# Designing a minibinder for a fungal polysaccharide monooxygenase

The target is AA13 family lytic polysaccharide monooxygenase A from *Pyricularia oryzae*.

Target sequence: HGYLTFPMSRTGLNAQAGPDTCPECTILEPVTAWPDLDSAQVGRSGPCGYNARVSVDYNQPGPRWGSAPVVTYKGGDVADVQWCVDNNGDHGGMFTYRICQDQALVDKLLTPGYLPSEAEKQAAENCFRAGTLPCTDVNGQSCGYSPDCSPGQACWRNDWFTCKGFQDTKCRGVDNAPLNSCYTSIAGGYTVSSRIKIPNYVSNHTLLSFKWNSFQTPQIYLTCADIKITAPDSQSPPTTTTTSTPASPPPTSCATPAASVAVTFRSKTTTSVGQTVKIAGSIAQLGGWDASKAPALSASQYTSSNPLWTTTISLPAGATFEYKFIRVESSGAVTYESGANRVYTVPRDCAGTATVDTAWK

Starting minibinder: NEEDEEEKEELEEEIEELQEKIAALQEELQELEDEGDDSKANKKKRFAVRRKISMAKSQLHDAQRDLKMVLKRLAQ

Predicted structure:
């Protein structure tokens, strides 16, 4: 038994307010496709689940949930997320976080009184399944094939976090959490923490769906949170040129930080033969906004499916500067990124390296 | 009311039976683990016992929740 606790789920909001006396009971059961839960018809449960124990359908907006986002993320952010697994109700299995980017579909789900057909419920599930966020880590455990699963079993997957039991010594991502680090209605449990990458798009209101497919019972646990996603670069109104004043240095994050940091800039942009990409910016290392002095990025990792341009530049720790990527034509003509200048502050830490991931705007 | 008192007694009995069943299955699992056999056959046996434990724990959770609701009604 368990449910999404951070960001605060619709189920969690109703439990905190009092009316949901069993938030961990938001379960689709029995599932006839078990243990192959990917073949299950889940259209009746929806992305936010139905709690039969309290007769609440969380797939619809309600009096205490669904009217507004509980959290705002930037597109491309790495966000911390958590769910609570009950100590008595650890069933192992597989879990994932999902975002359906079809805003027209999501807007229907957000409409009070919307009653989807079985086909519409299945279309919603297909969208959330296609929007499965890559597995990263669970309490410091890497994702991959579970040592407790074998080829041909439903649990033999590397795209979700999978365990035969979350308290199993081979699945100790949960075991790094203290017992009673969270609670269900009946028992204490373990907080399961992951990092997810928020999709790079804008939505004023969408759903982050948590899905846990039990391996040991014919059950699927479904809860969701209402979220907002903003543009990955929420800077001041654009300037088309030229002069920027560095901001104050950041606080020190390490007792003996490196004086210089090797900063890797990554920019995804589709280019044609003869075009090059450079990084221009307010500091001397970026040419002081002189495009002819701007460092060039390398296309050594560029493919048509991953149009990646990169460079590594040694920069003073704690420096704050403005920059833009520029595209230079074979003629010498220069195109700057649209919108406001990007702002970056070089870390003051012991790592001595940093990475800046971007896409051409 | 009288129906709630009868339900309470039925749930208390069910909870006790499930706790005994889980304890027996946990002993069976521990014996299989103590064998130290990492063969495919022994892994299947351990997994089958874990499934039985997990099914019984799910039933126990439902019974414990139902008892909590009955006790709340009886206290009103």
């Amino acid at each position: 038994h368990g449910y999404l606790t951070f960001p605060m789920s619709r189920t969690g909001l109703n439990a905190q307010a009092g009316p949901d006396t069993c938030p961990e009971c938001t379960i689709l059961e029995p599932v006839t496709a078990w243990p192959d839960l990917d073949s299950a018809q889940v259209g009746r449960s929806g992305p936010c689940g139905y709690n039969a124990r309290v007769s609440v359908d969380y797939n619809q907006p309600g009096p205490r949930w669904g009217s507004a986002p509980v959290v705002t993320y930037k597109g491309g952010d790495v966000a911390d997320v958590q769910w609570c697994v009950d100590n008595n109700g650890d069933h192992g299995g597989m879990f994932t976080y999902r975002i359906c980017q079809d805003q027209a579909l999501v807007d229907k789900l957000l409409t009070p009184g919307y009653l989807p057909s079985e086909a519409e419920k299945q279309a919603a599930e297909n969208c959330f399944r296609a929007g499965t966020l890559p597995c990263t880590d669970v309490n410091g455990q890497s994702c991959g094939y579970s040592p407790d699963c074998s080829p041909g079993q439903a649990c033999w997957r590397n795209d979700w976090f999978t365990c035969k039991g979350f308290q199993d010594t081979k699945c100790r991502g949960v075991d790094n959490a203290p017992l009673n680090s969270c609670y269900t209605s009946i028992a204490g449990g373990y907080t399961v923490s992951s990092r997810i990458k928020i999709p790079n798009y804008v939505s004023n209101h969408t759903l982050l769906s948590f899905k846990w497919n039990s391996f040991q019972t014919p059950q699927i646990y479904l809860t969701c949170a209402d979220i907002k996603i903003t543009a990955p670069d929420s800077q001041s109104p654009p300037t088309t040129t030229t002069t920027s004043t560095p901001a104050s240095p950041p606080p020190t994050s390490c007792a003996t930080p490196a004086a210089s940091v090797a900063v890797t800039f990554r920019s995804k942009t589709t280019t044609s033969v003869g075009q090059t990409v450079k990084i221009a910016g307010s500091i001397a290392q970026l040419g002081g906004w002189d495009a002819s002095k701007a460092p060039a990025l390398s296309a050594s990792q560029y493919t048509s499916s991953n149009p990646l341009w990169t460079t590594t530049i040694s920069l003073p720790a704690g420096a704050t500067f403005e920059y833009k990527f520029i595209r230079v034509e074979s003629s010498g003509a220069v195109t700057y990124e649209s919108g406001a200048n990007r702002v970056y502050t070089v870390p003051r830490d012991c790592a001595g390296t940093a990475t800046v991931d971007t896409a051409w705007k | 009311n009288e129906e709630d008192e009868e339900e309470k007694e039925e749930l208390e009995e069910e909870i006790e039976e499930l706790q005994e069943k889980i304890a027996a299955l946990q002993e069976e699992l521990q014996e299989l683990e103590d064998e130290g056999d990492d063969s495919k056959a022994n892994k299947k046996k351990r997994f089958a016992v874990r499934r039985k434990i997990s099914m019984a724990k799910s039933q126990l959770h439902d019974a414990q929740r139902d008892l909590k609701m009955v006790l709340k009604r009886l206290a009103q």

All structures here are computed, and every effect on binding is a prediction that no experiment has checked.

## The middle of helix 2

The first candidate carries A48K and K52Q, in the binder's second helix, where neither original residue touches the target steadily. Against the starting design, our initial reference, the modelled interface deteriorates sharply. No reliable bound arrangement emerges, and the contacts do not explain why. Both mutations are dropped.

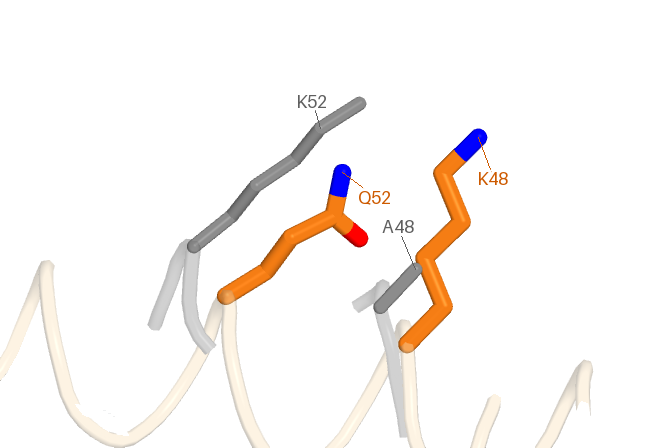
A48K and K52Q, with old side chains in gray, new ones in orange and no target residue (blue in these close-ups) near enough to draw. These views use one predicted model apiece and draw its polar contacts as dashes; a bond that most other predictions lack is treated as absent in the text.

The next candidate combines R50H and D62Y. Binder R50 forms a salt bridge with target D168, and binder D62 forms one with target R53. The pair is expected to reduce affinity greatly and is discarded. The model cannot place this binder with confidence, plausibly because neither tyrosine nor a short, mostly neutral histidine replaces the lost charges.

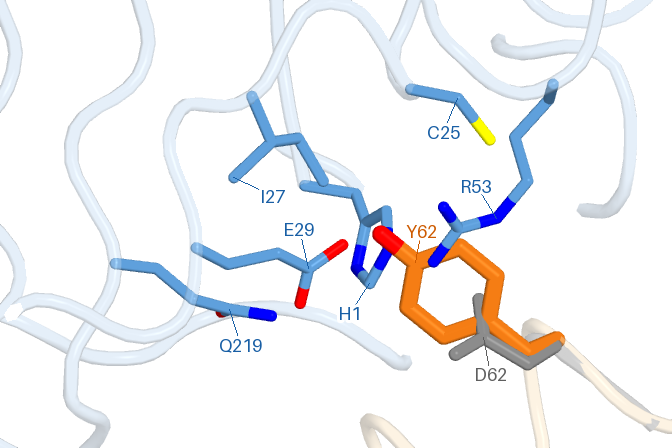
D62Y overlaid on the reference pose, near target R53 and Q219.

F47Q and S54Q come next. Binder F47 rests against target K164 and F215, while binder S54 hydrogen-bonds to target H91 and Q216. This candidate is expected to be a much weaker binder, so the reference stands. Its placement is uncertain; losing a nonpolar contact and crowding the serine's site could both contribute.

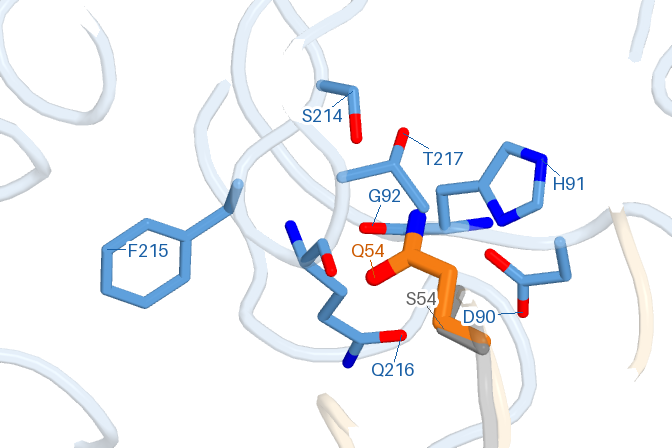
S54Q overlaid on the reference pose, beside target H91 and Q216.

## Helix 2 and the loops around target R53 and I186

F47M is tried with R65Y. The phenylalanine meets target K164 and F215; the arginine lies against target C22, R53 and I186, hydrogen-bonding to T21 and the R53 backbone. The modelled interaction gets stronger, and this candidate becomes the reference. M47 keeps the F215 contact, Y65 lies against target T21, C22, R53 and I186, and binder D66 gains a salt bridge to R53. Removing a positive charge beside that target arginine may help, although the two mutations cannot be credited separately.

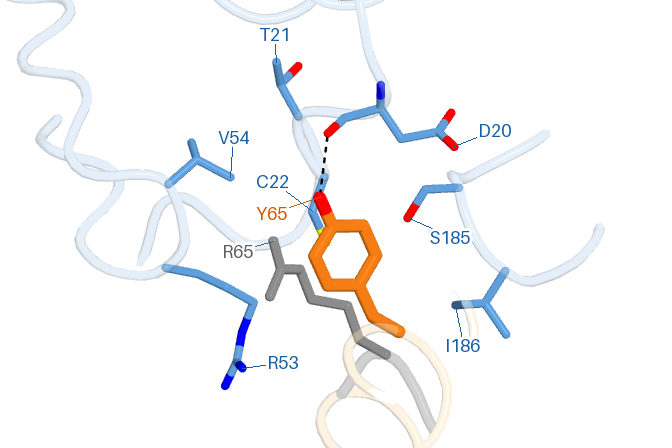
R65Y among target T21, C22, R53 and I186.

K68R changes a binder lysine that hydrogen-bonds to the backbone of target S185. Predicted affinity is essentially unchanged, and the lysine stays. The arginine keeps that bond, adds one to the target S282 backbone and touches I186 and W289, while binder L71 and K72 also reach W289. A more extensive interface need not be a better one.

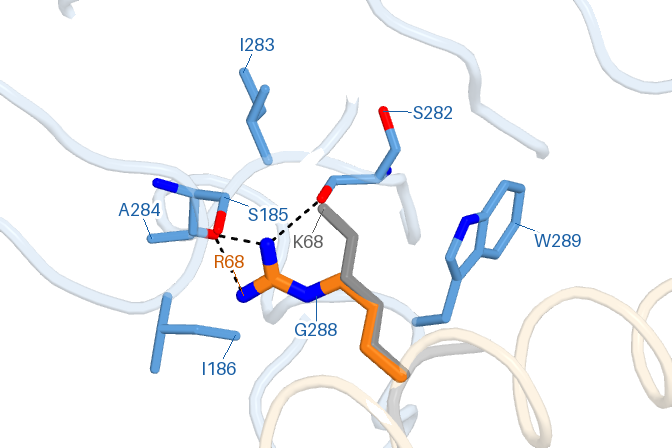
K68R near target S185, S282 and W289, with the earlier binder overlaid on the new pose.

## Binder positions 54 and 61 and their surroundings

S54Q now appears alone, replacing the serine that bonds to target H91 and Q216. It is predicted to impair binding and is not kept. Glutamine bonds to H91 and the backbone of target D90, but only rests against Q216. The serine's short reach probably suits this spot better.

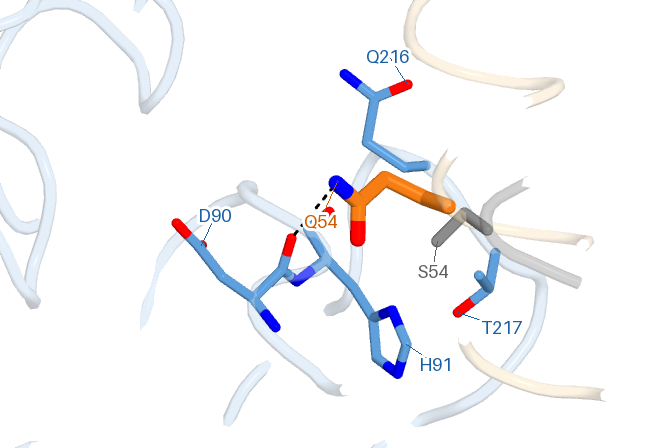
S54Q beside target D90, H91 and Q216.

Another candidate pairs S54T, at the same hydrogen-bonding site, with D62S, at the aspartate that pairs with target R53 in the starting design. The modelled interaction gets far weaker, and both are rejected. No dependable pose is found. Threonine retains a hydroxyl but adds a methyl group, and serine lacks the aspartate's charge, so either could be responsible.

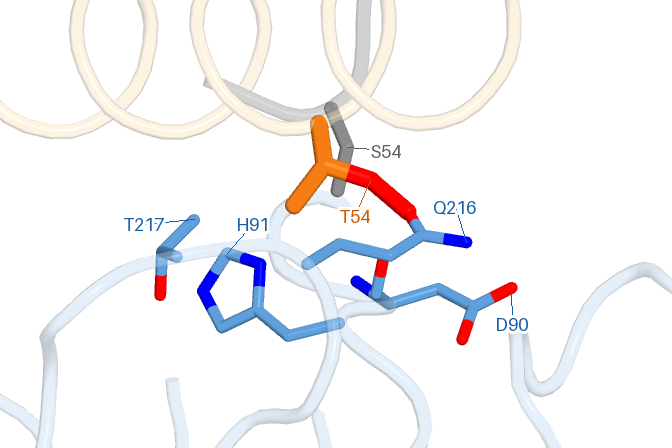
S54T near target H91 and Q216.

K57Q and H61F are made together. Binder K57 only grazes target N88, whereas binder H61 sits against target H1, E24 and I186 and hydrogen-bonds to E24. A large loss of affinity is expected, leaving the reference in place. The model finds no convincing complex. Phenylalanine cannot make the histidine's hydrogen bond, a likely cost, though K57Q may contribute.

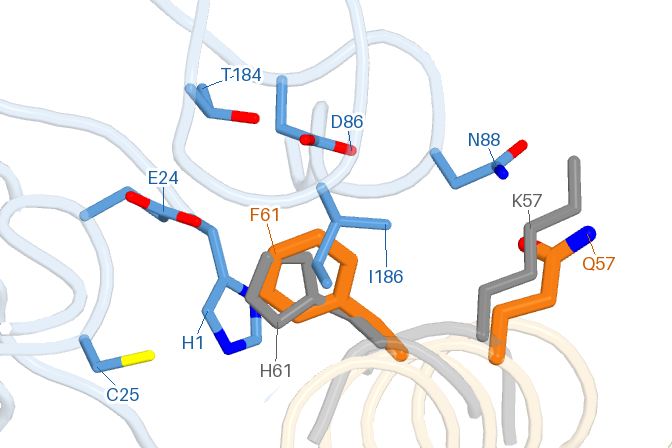
H61F and K57Q overlaid on the reference pose, near target H1, E24, N88 and I186.

E33N alters a helix 1 residue with no steady target contact, and accompanies S54Y at the serine bonded to target H91 and Q216. The result is expected to be a weaker binder and is set aside. N33 makes no lasting contact, while Y54 leans on target D90, G165 and Q216 without the serine's hydrogen bonds. This again suggests that position 54 favors a small polar residue.

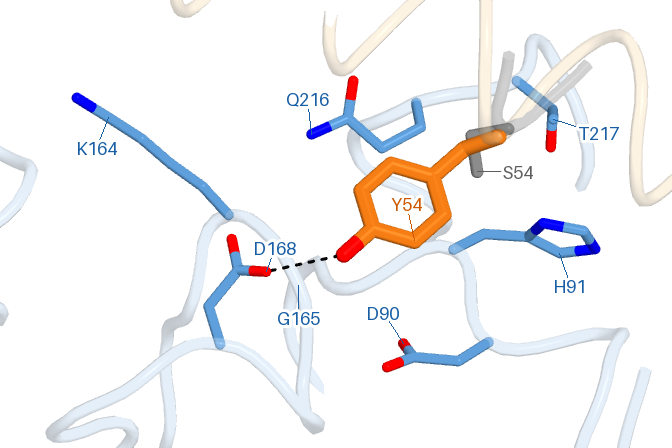
S54Y among target D90, G165 and Q216.

H61L, on its own, replaces the histidine lying against target H1, E24 and I186. The modelled interface deteriorates severely, so H61 is retained. The leucine variant has no well-defined pose. Like phenylalanine, leucine offers nonpolar bulk but no partner for E24, suggesting that this site needs the histidine's polar ring.

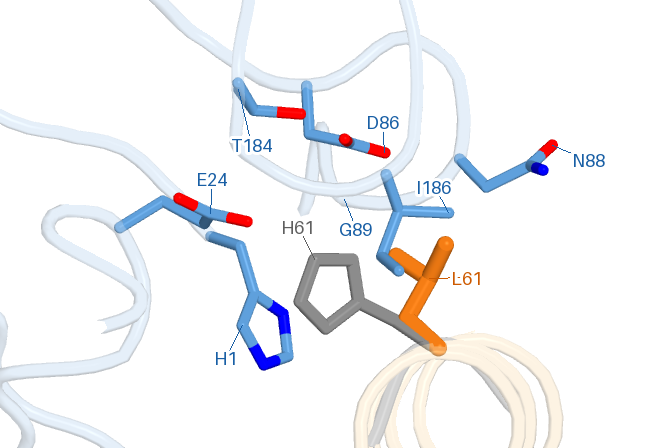
H61L overlaid on the reference pose, near target H1, E24 and I186.

## Helix 1 and the flanks of the binding face

A23D puts a negative charge in binder helix 1, where the alanine has no steady target contact. It is expected to enhance affinity, and the candidate becomes the reference. D23 makes no steady contact either. Elsewhere, binder K68 bonds to the backbone of target S282 and binder L71 meets target W289, while S54 loses its bond to target H91. Any benefit seems indirect, and the contacts do not reveal its cause.

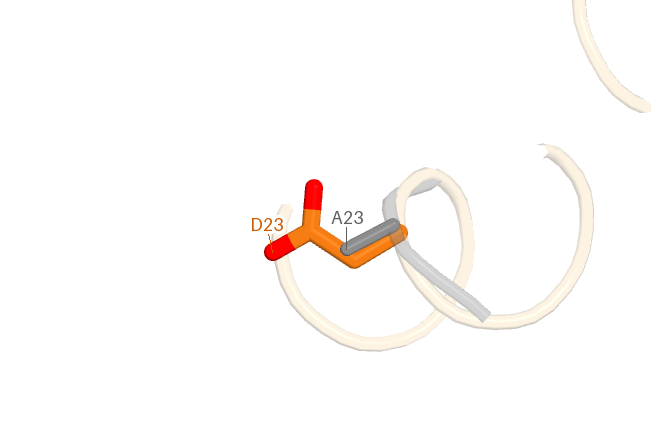
A23D, with the earlier binder overlaid on the new pose and no target residue close enough to show.

Y65E and D66Q change adjacent binder residues. Y65 hydrogen-bonds to target T21 and lies against C22, R53 and I186, while D66 forms a salt bridge with R53. The combination is predicted to impair binding greatly and is dropped. Its pose is unreliable, perhaps because it gives up both a broad aromatic surface and an established charge pair.

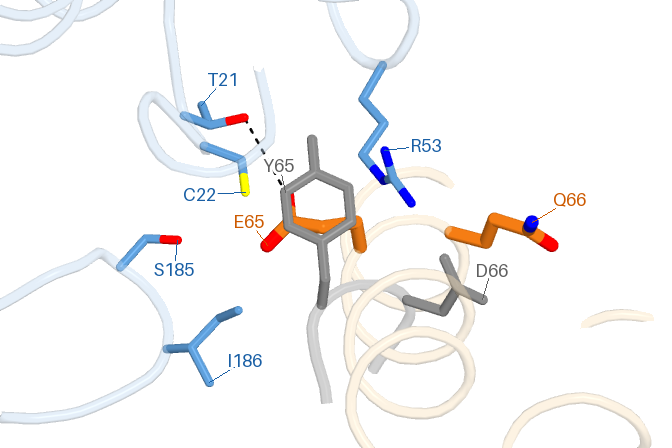
Y65E and D66Q near target T21, C22, R53 and I186.

Q26K in helix 1 is combined with K52Q in helix 2; neither original residue touches the target steadily. The modelled interface improves, making this the new reference. The new side chains also lack steady contacts, but binder M47 now reaches target K164 and S54 regains its bond to target H91. How the mutations bring this about is unclear. Since K52Q is tolerated here, A48K is the likelier culprit in the first candidate, though the backgrounds differ.

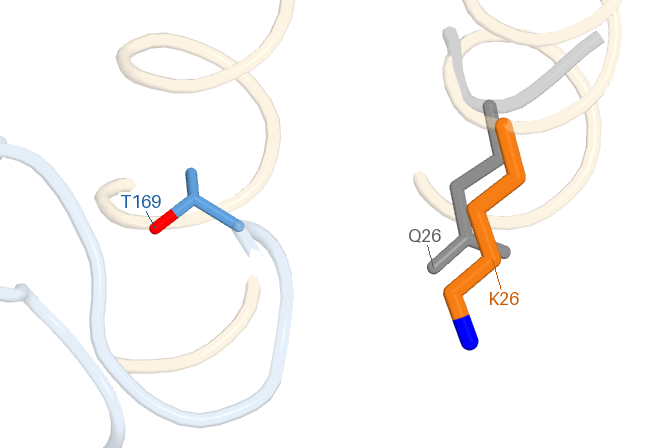
Q26K with target T169 nearby.

## The C-terminal stretch of helix 2

L71V and L74Y lie near the binder's end. L71 rests on target W289 and D290, while L74 has no steady contact. The modelled interaction gets much weaker, and neither mutation is kept. Neither new residue holds a target contact, and the binder shifts. Its Q64 and Y65 gain hydrogen bonds to target N88 and T21, but its M47, S58 and D62 lose contacts with target K164, Q219 and R53, respectively. Valine may be too short to reach W289, although an effect of L74Y cannot be excluded.

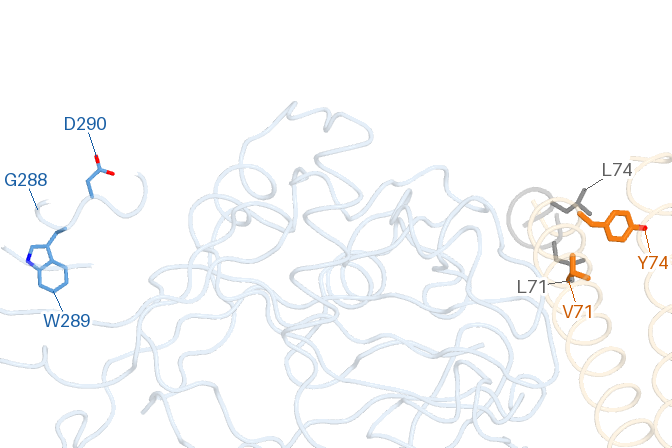
L71V and L74Y near target G288, W289 and D290.

## What the target asks of a binder

The best design carries A23D, Q26K, F47M, K52Q and R65Y. It has a confidently modelled interface and is expected to be a far stronger binder than the starting design.

Final sequence: NEEDEEEKEELEEEIEELQEKIDALKEELQELEDEGDDSKANKKKRMAVRRQISMAKSQLHDAQYDLKMVLKRLAQ

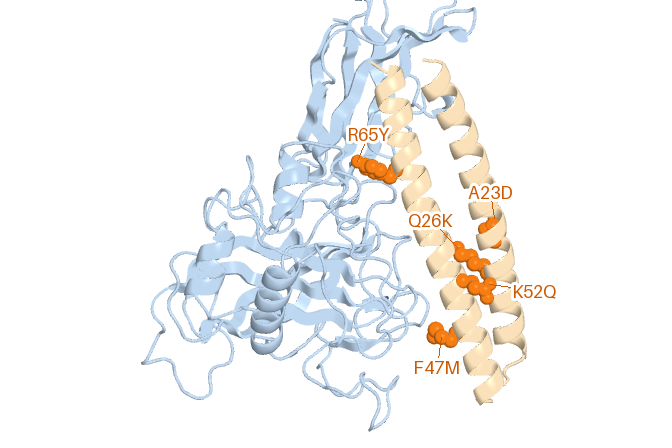
The final complex, with the target pale blue, the binder pale orange and the mutated side chains as orange spheres.

The predictions favor an interface carried by helix 2. The clearest preferences, each backed by a single mutation, are histidine at binder position 61, bonding to target H1 and E24, and a small serine at 54, bonding to target H91 and Q216.

Evidence from paired mutations and modelled contacts supports the rest. Nonpolar side chains suit binder position 47, against target K164 and F215, and position 71, where leucine reaches target W289. Tyrosine at 65 covers target C22, R53 and I186. Charges are best matched, with binder R50 facing target D168, binder D62 and D66 facing target R53, and binder K68 and K72 facing target D20. Arginine at 68 offers no predicted advantage.

The models argue against enlarging residue 54 or making residue 61 nonpolar and, less certainly, against removing the salt bridges or shortening L71. Positions without direct contacts also deserve testing, since mutations there move predicted affinity in both directions.